# Side-chain requirements at a nanobody interface with a secreted protein

A tyrosine on one strand of the target, a secreted protein, offers a binder both an aromatic ring to pack against and a hydroxyl group for hydrogen bonding. The nanobody variants compared here address the strands and loops around it. All structures and outcomes are computed predictions, and none has been measured experimentally.

Target sequence: MKALVLFLCAFSTAAIADSQCGPFHLGTSEKNDGWARINGAKPESQKFTFLKAKDDYDNVKMQWMVPTNSPGHWYGMDYVKKDGKAILNVQLVQANMNAPRVYGTYDCKKVN

Starting nanobody: QVQLVESGGGLVQPGGSLRLSCAASGFSLPSSNVLNVGWFRQAPGQGLEAVAAIHVEVGLTYYADSVKGRFTISRDNSKNTLYLQMNSLRAEDTAVYYCAAELSSSSTSGGYLDYWGQGTLVTVSS

Here is the predicted structure of the unmutated complex.
């Protein structure tokens, strides 16, 4: 079970191979545990989806919930790569439903 | 003690511009203790409307649909000041404008943000 989870997550994170999306660096851990590292933080959830065909890593979506530096606040993230071009959509998720929903959209660039 | 002081309001003709300032004291922009800061407005006889906001850590933003493309929120960390640049002003922008901040220690906000300034009046009239 542990090895299967690492295998699946390792393939999913390979699609984001060290990228910079505005203020966010998207990478992996040294052990390659299959989880993204968003400015070094491990997401609390990660979902990977092929958008066109299985194993088409030029057309993928990744979704994350990433803890911020402040308790009770997360970055809700959609990473969308279409034909090799990626964007990152980010919104702040928090318990205060009356707070304005701040967001950003960033073009991603590979940084290796 | 956290304090927010707005300035820059006044009378302006339609199509004109104003820049509002919000001087913060008792905390720093950016700071791990400050999550979001923003501008809200209240026109006579109307409810409070969120105008623009910024998430201090990474700069995520909000703009009300009514002000997108005309208003820009920004900050100058060296002056510990939040700004609202208001361009192409119209009569419906007439309101008292408030600066507000959400701190990381807040657990009980049932309303909007934790700290509020006194407000600055913007009047857009011929």
């Amino acid at each position: 079970m542990k090895a299967l989870v690492l295998f699946l997550c390792a393939f999913s994170t390979a699609a984001i191979a060290d990228s910079q999306c505005g203020p966010f660096h998207l990478g992996t851990s040294e052990k390659n545990d299959g989880w993204a590292r968003i400015n070094g933080a491990k997401p609390e959830s990660q979902k990977f989806t092929f958008l066109k065909a299985k194993d088409d890593y030029d057309n993928v979506k990744m979704q994350w919930m990433v803890p911020t530096n402040s308790p009770g606040h997360w970055y809700g993230m959609d990473y969308v790569k279409k034909d090799g071009k990626a964007i990152l959509n980010v919104q702040l998720v928090q318990a205060n439903m009356n707070a304005p929903r701040v967001y950003g959209t960033y073009d991603c660039k590979k940084v290796n | 003690q956290v304090q927010l002081v707005e300035s820059g309001g006044g009378l302006v003709q339609p199509g004109g511009s104003l820049r509002l300032s919000c001087a913060a004291s008792g905390f720093s922009l950016p700071s791990s203790n400050v999550l979001n800061v923003g501008w809200f407005r209240q026109a006579p006889g109307q409810g409070l409307e969120a105008v623009a906001a910024i998430h201090v850590e990474v700069g995520l933003t909000y703009y009300a649909d009514s002000v997108k493309g005309r208003f820009t929120i920004s900050r100058d960390n060296s002056k510990n000041t939040l700004y609202l640049q208001m361009n192409s002003l119209r009569a419906e922008d007439t309101a008292v404008y408030y600066c507000a901040a959400e701190l990381s220690s807040s657990s009980t906000s049932g309303g909007y943000l934790d700290y509020w300034g006194q407000g600055t009046l913007v009047t857009v009239s011929s």

Residues are numbered sequentially along each chain, not by an antibody convention, which makes this tyrosine the target's Tyr75. All mutations are in the binder, and each mutant is built on the running best.

## 1. Thr61Tyr

Thr61, in CDR2, forms a backbone-to-backbone hydrogen bond with the target's Tyr103. Replacing it with tyrosine is predicted to improve binding, and the mutant becomes the running best. The bond persists, and the new ring lies against Tyr103, which may explain the gain. Elsewhere, framework Ala50 meets the target's Pro100, while the binder's Glu102 loses its hydrogen bond to target Gln94.

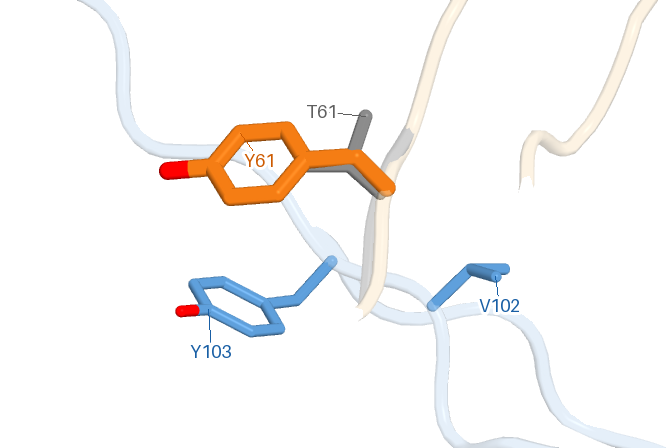
Thr61Tyr beside target Val102 and Tyr103, with the old side chain in gray, the new one in orange and target residues in blue. Each close-up shows one of several predicted models, with close polar atoms joined by dashes; only those that persist from model to model count as bonds in the text.

## 2. Leu35Gly

Leu35 of CDR1 rests against the target's loop residues Ser70 and His73. With glycine here, predicted binding is far weaker, and the running best is unchanged. The mutant cannot be placed reliably, perhaps because glycine both removes the packing side chain and loosens CDR1.

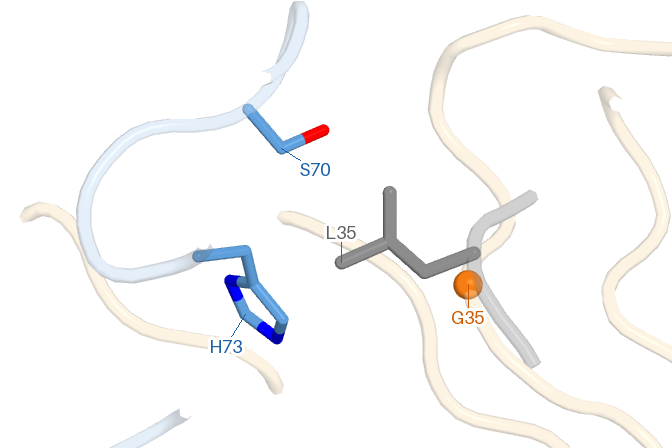
Leu35Gly overlaid on the earlier pose, with target Ser70 and His73.

## 3. Leu60Phe/Tyr112Asn

In CDR2, Leu60 sits among the target's Tyr75, Val90, Val102, Tyr103 and Tyr106. Tyr112 of CDR3 touches target Asn98 and makes a backbone hydrogen bond to Asn96. Mutating both is predicted to destabilize the complex severely, leaving no dependable binding geometry. Phenylalanine may be too bulky for the leucine's site, although loss of the CDR3 ring could also contribute.

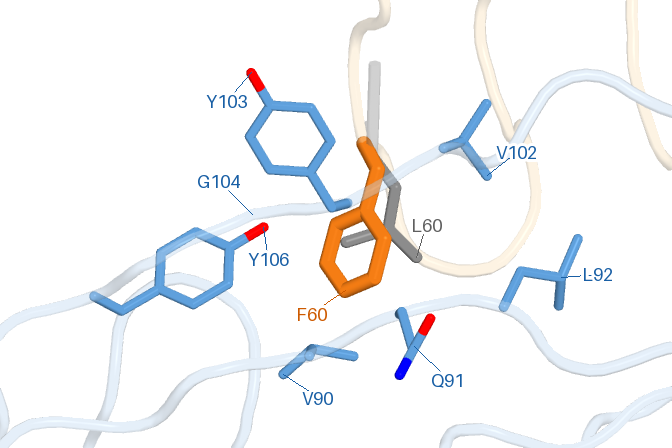
Leu60Phe on the earlier pose, among target Val90, Leu92, Val102 and Tyr106.

## 4. Val58Lys/Ser104Gln

Val58 of CDR2 contacts the target's Pro23, Phe24 and Tyr75, whereas Ser104 of CDR3 only grazes target Ser70. The pair is predicted to impair binding greatly, and its new contacts are uncertain. A charged lysine on a nonpolar patch is the likelier cause, but the mutations are not tested separately.

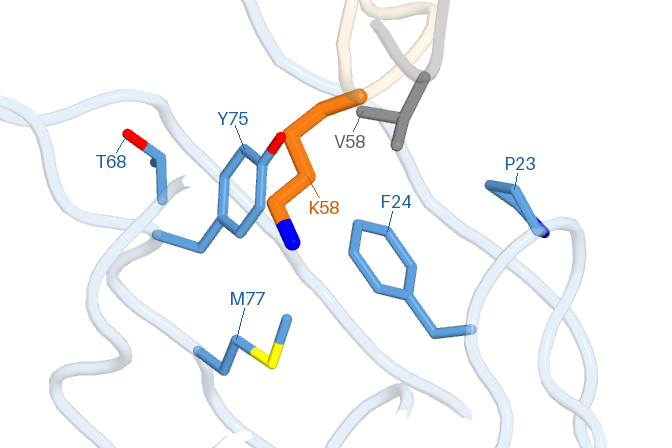
Val58Lys superimposed on the earlier pose, near target Pro23, Phe24 and Tyr75.

## 5. Leu60Phe/Tyr62Met

Phenylalanine again replaces Leu60 against the target's strands, now alongside a mutation of CDR2 Tyr62, which lies along target Pro100, Arg101 and Val102. Predicted binding is much weaker, with no well-defined complex. The mutation shared with mutant 3 suggests crowding at position 60, though methionine also gives up a flat packing surface.

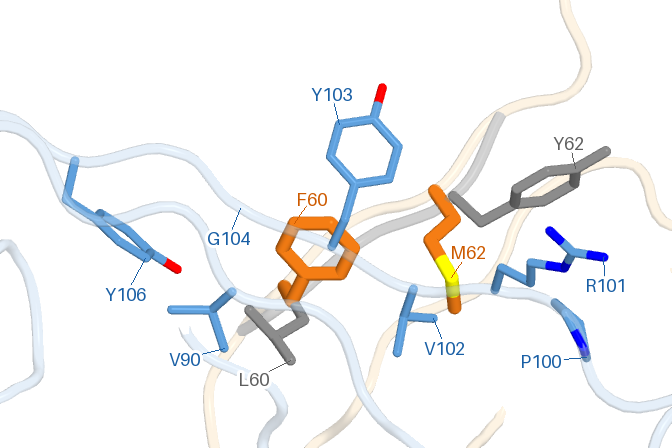
Leu60Phe/Tyr62Met on the earlier pose, with target Val90, Pro100, Arg101, Val102 and Tyr106.

## 6. Gly111Leu/Leu113Tyr

Within CDR3, Gly111 brushes the target's Asn96 and Asn98, and Leu113 has no consistent partner. Together these mutations are predicted to stabilize the complex, and both are carried forward. Leu111 remains peripheral, but Tyr113 reaches the target's Pro100. Aromatic rings pack well against proline, so this contact is a plausible source of the gain, although neither mutation is isolated.

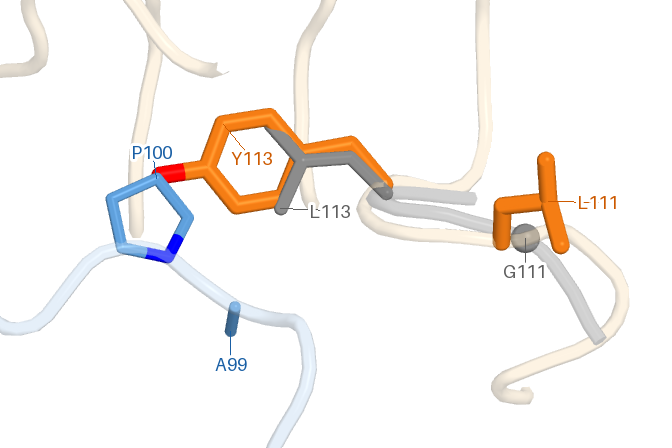
Gly111Leu/Leu113Tyr beside target Ala99 and Pro100.

## 7. Glu102Asp/Ser104Thr

Glu102 of CDR3 now hydrogen-bonds to the target's His73, while Ser104 makes marginal contact with target Ser70. These two conservative mutations are predicted to impair binding severely, and no trustworthy arrangement emerges. The shorter aspartate may fail to reach the histidine, or the branched threonine may disturb the loop.

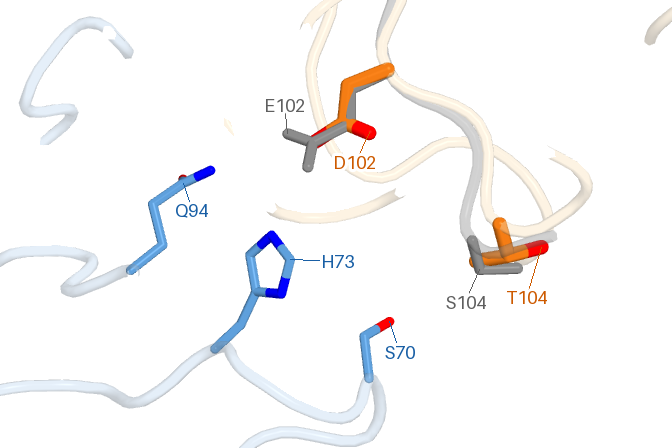
Glu102Asp/Ser104Thr overlaid on the earlier pose, near target Ser70, His73 and Gln94.

## 8. His55Asn/Tyr61Thr

His55 of CDR2 hydrogen-bonds to the target's Tyr75 and packs against it, Leu92 and Val102. Tyr61, which reverts here to threonine, leans on target Tyr103. Predicted binding is stronger, making this the running best.

Asn55 keeps the hydrogen bond and the Val102 contact, while Thr61 keeps only the backbone bond. In CDR1, Ser32 gains contacts with target Asn69 and Ser70, and Leu35 exchanges Ser70 for Leu92. The binder's Ala53 loses its packing with target Pro100, and its Glu102 no longer bonds to His73. A smaller residue at position 55 may let the loops settle differently. Since tyrosine at 61 was favorable earlier, asparagine is the more probable contributor, but this remains an inference.

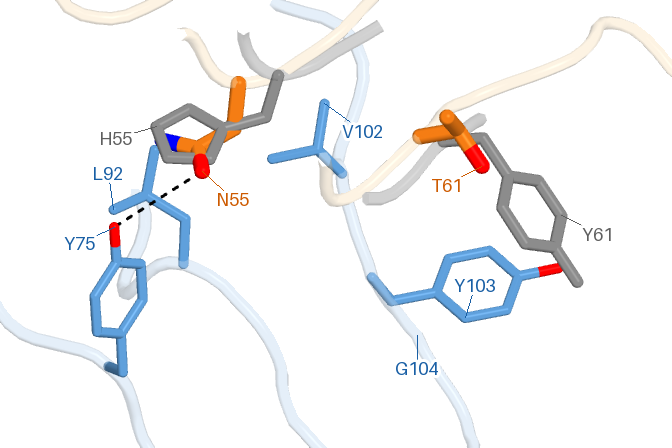
His55Asn/Tyr61Thr with target Tyr75, Leu92, Val102 and Tyr103.

## 9. Ile54Glu/Leu60Asp

Ile54 of CDR2 scarcely reaches the target's Val102, whereas Leu60 now adds target Gln91 and Leu92 to its earlier partners. Two acidic replacements are predicted to destabilize the complex greatly. No reliable contacts can be assigned, but burying aspartate on a largely hydrophobic surface is probably costly, and glutamate may also unsettle CDR2.

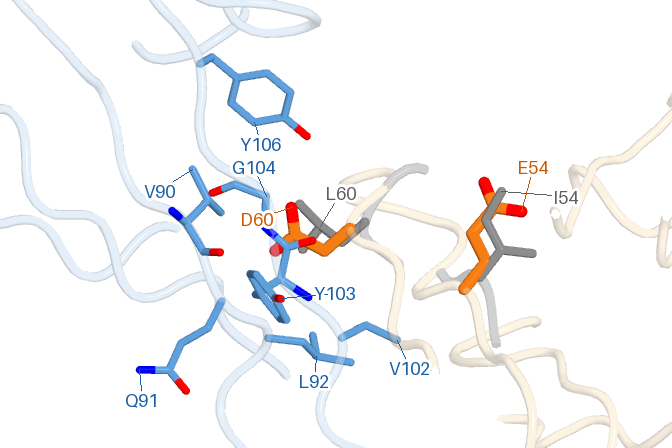
Ile54Glu/Leu60Asp on the earlier pose, facing target Val90, Leu92, Val102 and Tyr106.

## 10. Glu57Thr/Tyr62Val

Glu57 of CDR2 lies against the target's Thr68, Asn69 and Tyr75, hydrogen-bonding to Tyr75 and the Asn69 backbone. Tyr62 covers target Pro100 through Val102. Shortening both leaves predicted binding far weaker and the binder's placement unresolved. These small, branched side chains probably lack the reach of the originals, and either loss could be responsible.

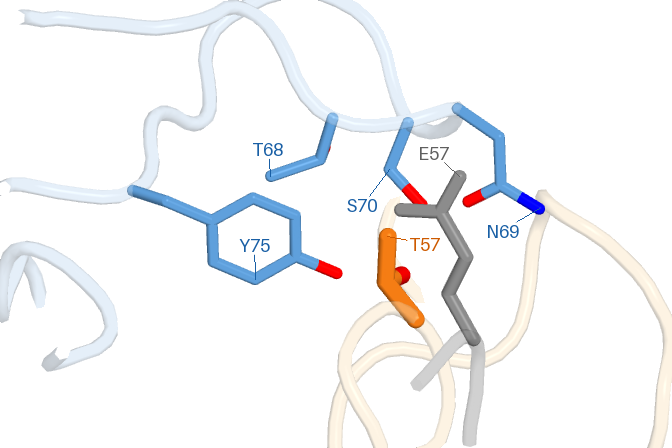
Glu57Thr superimposed on the earlier pose, beside target Thr68, Asn69 and Tyr75.

## 11. Ser32Thr

Ser32 of CDR1 touches the target's Asn69 and makes a backbone hydrogen bond to Ser70. Threonine leaves predicted binding essentially unchanged, so the running best keeps serine. Both contacts survive, suggesting that the extra methyl group fits but adds little.

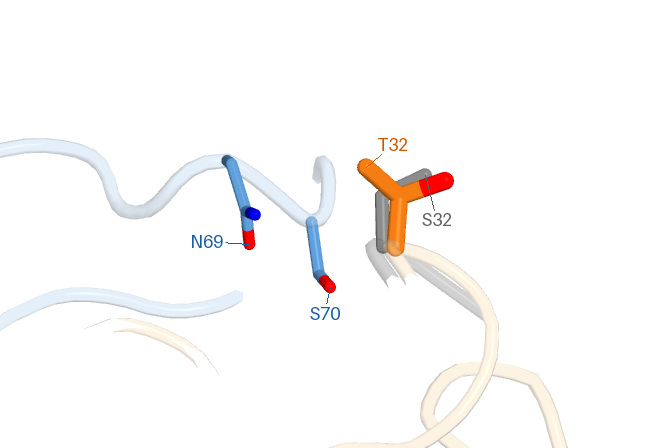
Ser32Thr beside target Asn69 and Ser70.

## 12. Val58Leu

Val58 occupies the patch formed by the target's Pro23, Phe24 and Tyr75. Leucine, one carbon larger, is predicted to impair binding sharply, and the interface becomes uncertain. Hydrophobicity alone therefore seems insufficient. A need for valine's compact shape would fit both this result and the lysine-containing mutant 4.

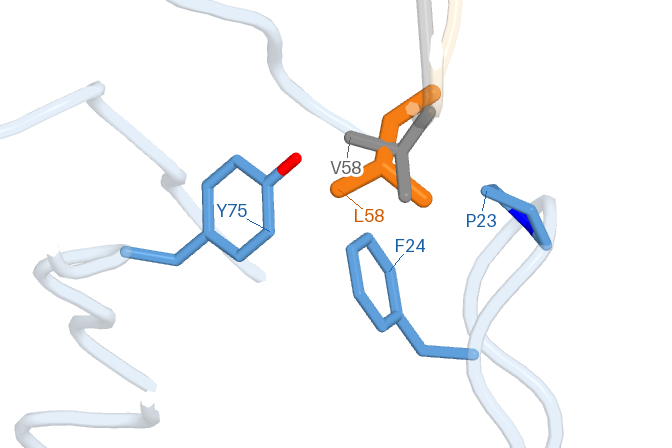
Val58Leu with target Pro23, Phe24 and Tyr75.

## 13. Ala53Val/Thr61Trp

Ala53 of CDR2 lightly touches the target's Pro100 and Val102, and Thr61 pairs with the backbone of target Tyr103. Enlarging both makes predicted binding weaker, and neither mutation is retained. Val53 packs against Pro100 and Val102, and Trp61 keeps the backbone bond while covering target Tyr103 and Gly104. However, the binder's Tyr113 loses Pro100. Valine may displace that ring, trading a useful contact for less valuable ones.

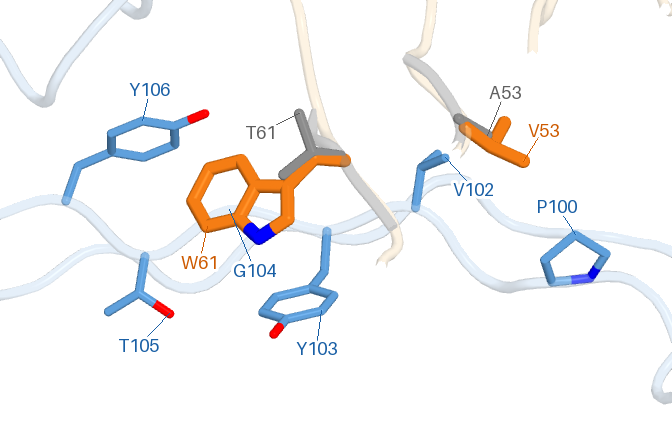
Ala53Val/Thr61Trp near target Pro100, Val102, Tyr103 and Gly104.

## 14. Leu60Lys

Leu60 is surrounded by target strand residues, including Val90, Leu92 and Tyr106. Lysine alone is predicted to destabilize the complex severely, with no credible docking arrangement. Its charge is probably poorly accommodated. Read with the phenylalanine and aspartate mutants, this suggests a site suited to a medium-sized aliphatic group.

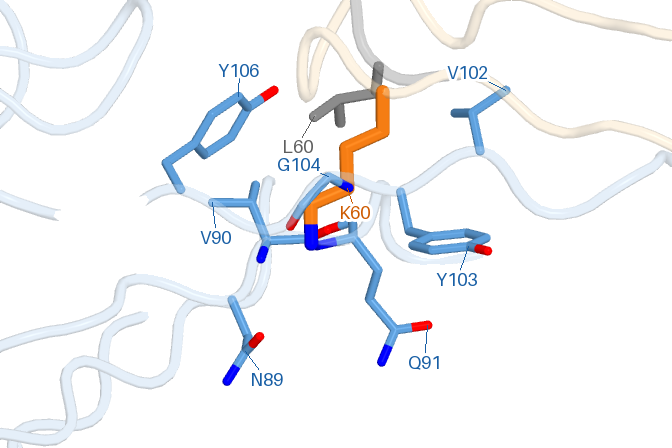
Leu60Lys overlaid on the earlier pose, among target Val90, Gln91, Val102 and Tyr106.

## 15. Glu57Asp/Thr61Ile

Glu57 bridges the target's Asn69 and Tyr75, while Thr61 bonds to the backbone of target Tyr103. Predicted binding is much weaker for the double mutant, whose contacts cannot be established. Because the backbone bond survives with other side chains at 61, the shorter reach of aspartate is the likelier explanation, though isoleucine is not excluded.

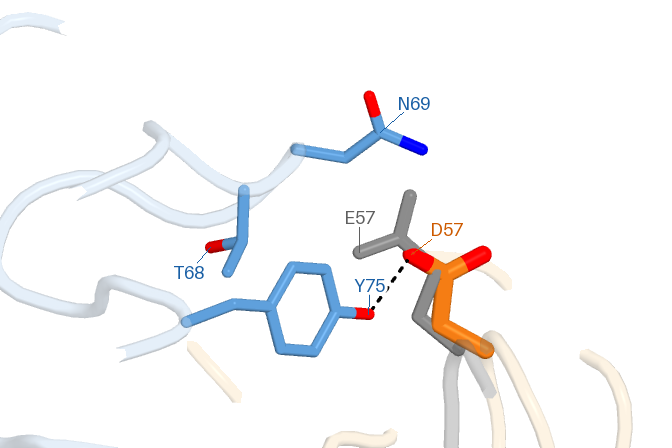
Glu57Asp beside target Thr68, Asn69 and Tyr75.

## 16. Tyr62Phe

Tyr62 rests on the target's Pro100, Arg101 and Val102. Removing its hydroxyl makes no appreciable difference to predicted binding, and the running best stands. Phenylalanine preserves the same contacts, implying that the ring provides the useful interaction.

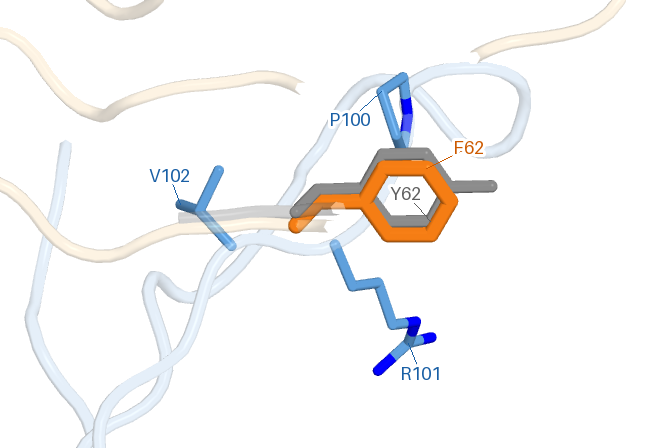
Tyr62Phe against target Pro100, Arg101 and Val102.

## 17. Ser32Asn/Tyr62Glu

Ser32 adjoins the target's Asn69 and Ser70, and Tyr62 lines the target loop carrying Pro100. This combination is predicted to impair binding greatly and yields no convincing complex. Although glutamate might pair with target Arg101, losing the ring probably outweighs any such attraction. Asparagine's contribution is unknown.

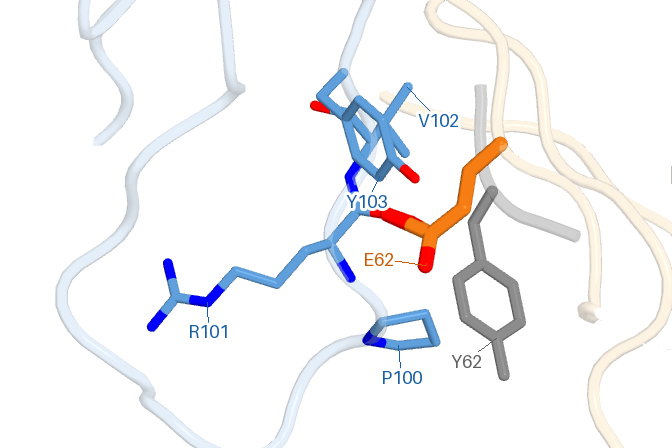
Tyr62Glu near target Pro100, Arg101, Val102 and Tyr103.

## What the target favors in a binder

The best design overall is mutant 8, which differs from the start by His55Asn/Gly111Leu/Leu113Tyr. Its predicted binding is far stronger than that of the starting nanobody, and its interface is modelled with confidence.

Final sequence: QVQLVESGGGLVQPGGSLRLSCAASGFSLPSSNVLNVGWFRQAPGQGLEAVAAINVEVGLTYYADSVKGRFTISRDNSKNTLYLQMNSLRAEDTAVYYCAAELSSSSTSGLYYDYWGQGTLVTVSS

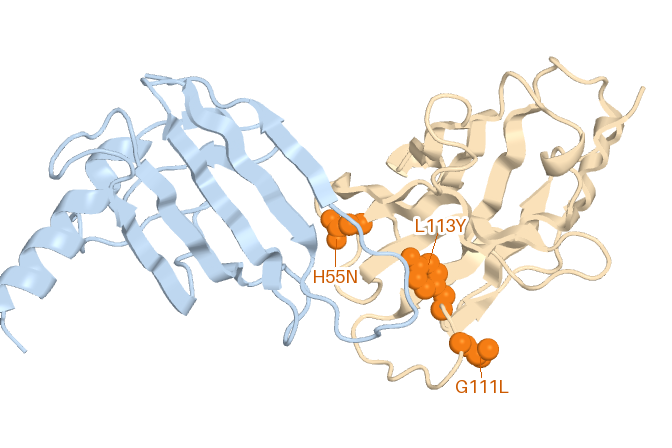
The final complex, with the target in pale blue, the binder in pale orange and side chains that differ from the start as orange spheres.

The predictions favor an interface carried mainly by CDR2. They prefer leucine at binder position 60 against the hydrophobic strands, compact valine at 58 beside target Pro23 and Phe24, and an aromatic ring at 62, where tyrosine and phenylalanine serve about equally. The target's Tyr75 appears best matched by a long glutamate at 57 and a small polar asparagine at 55, although both preferences rest on paired mutations. Position 61 supplies a backbone hydrogen bond compatible with several side chains.

Around this core, the predictions favor leucine at binder position 35, serine or threonine at 32, and probably a tyrosine at 113 that reaches the target's Pro100. They argue against charge or added bulk at 58 and 60, glycine at 35 and, less directly, shortening Glu57, removing the ring at 62 or combining Glu102Asp with Ser104Thr.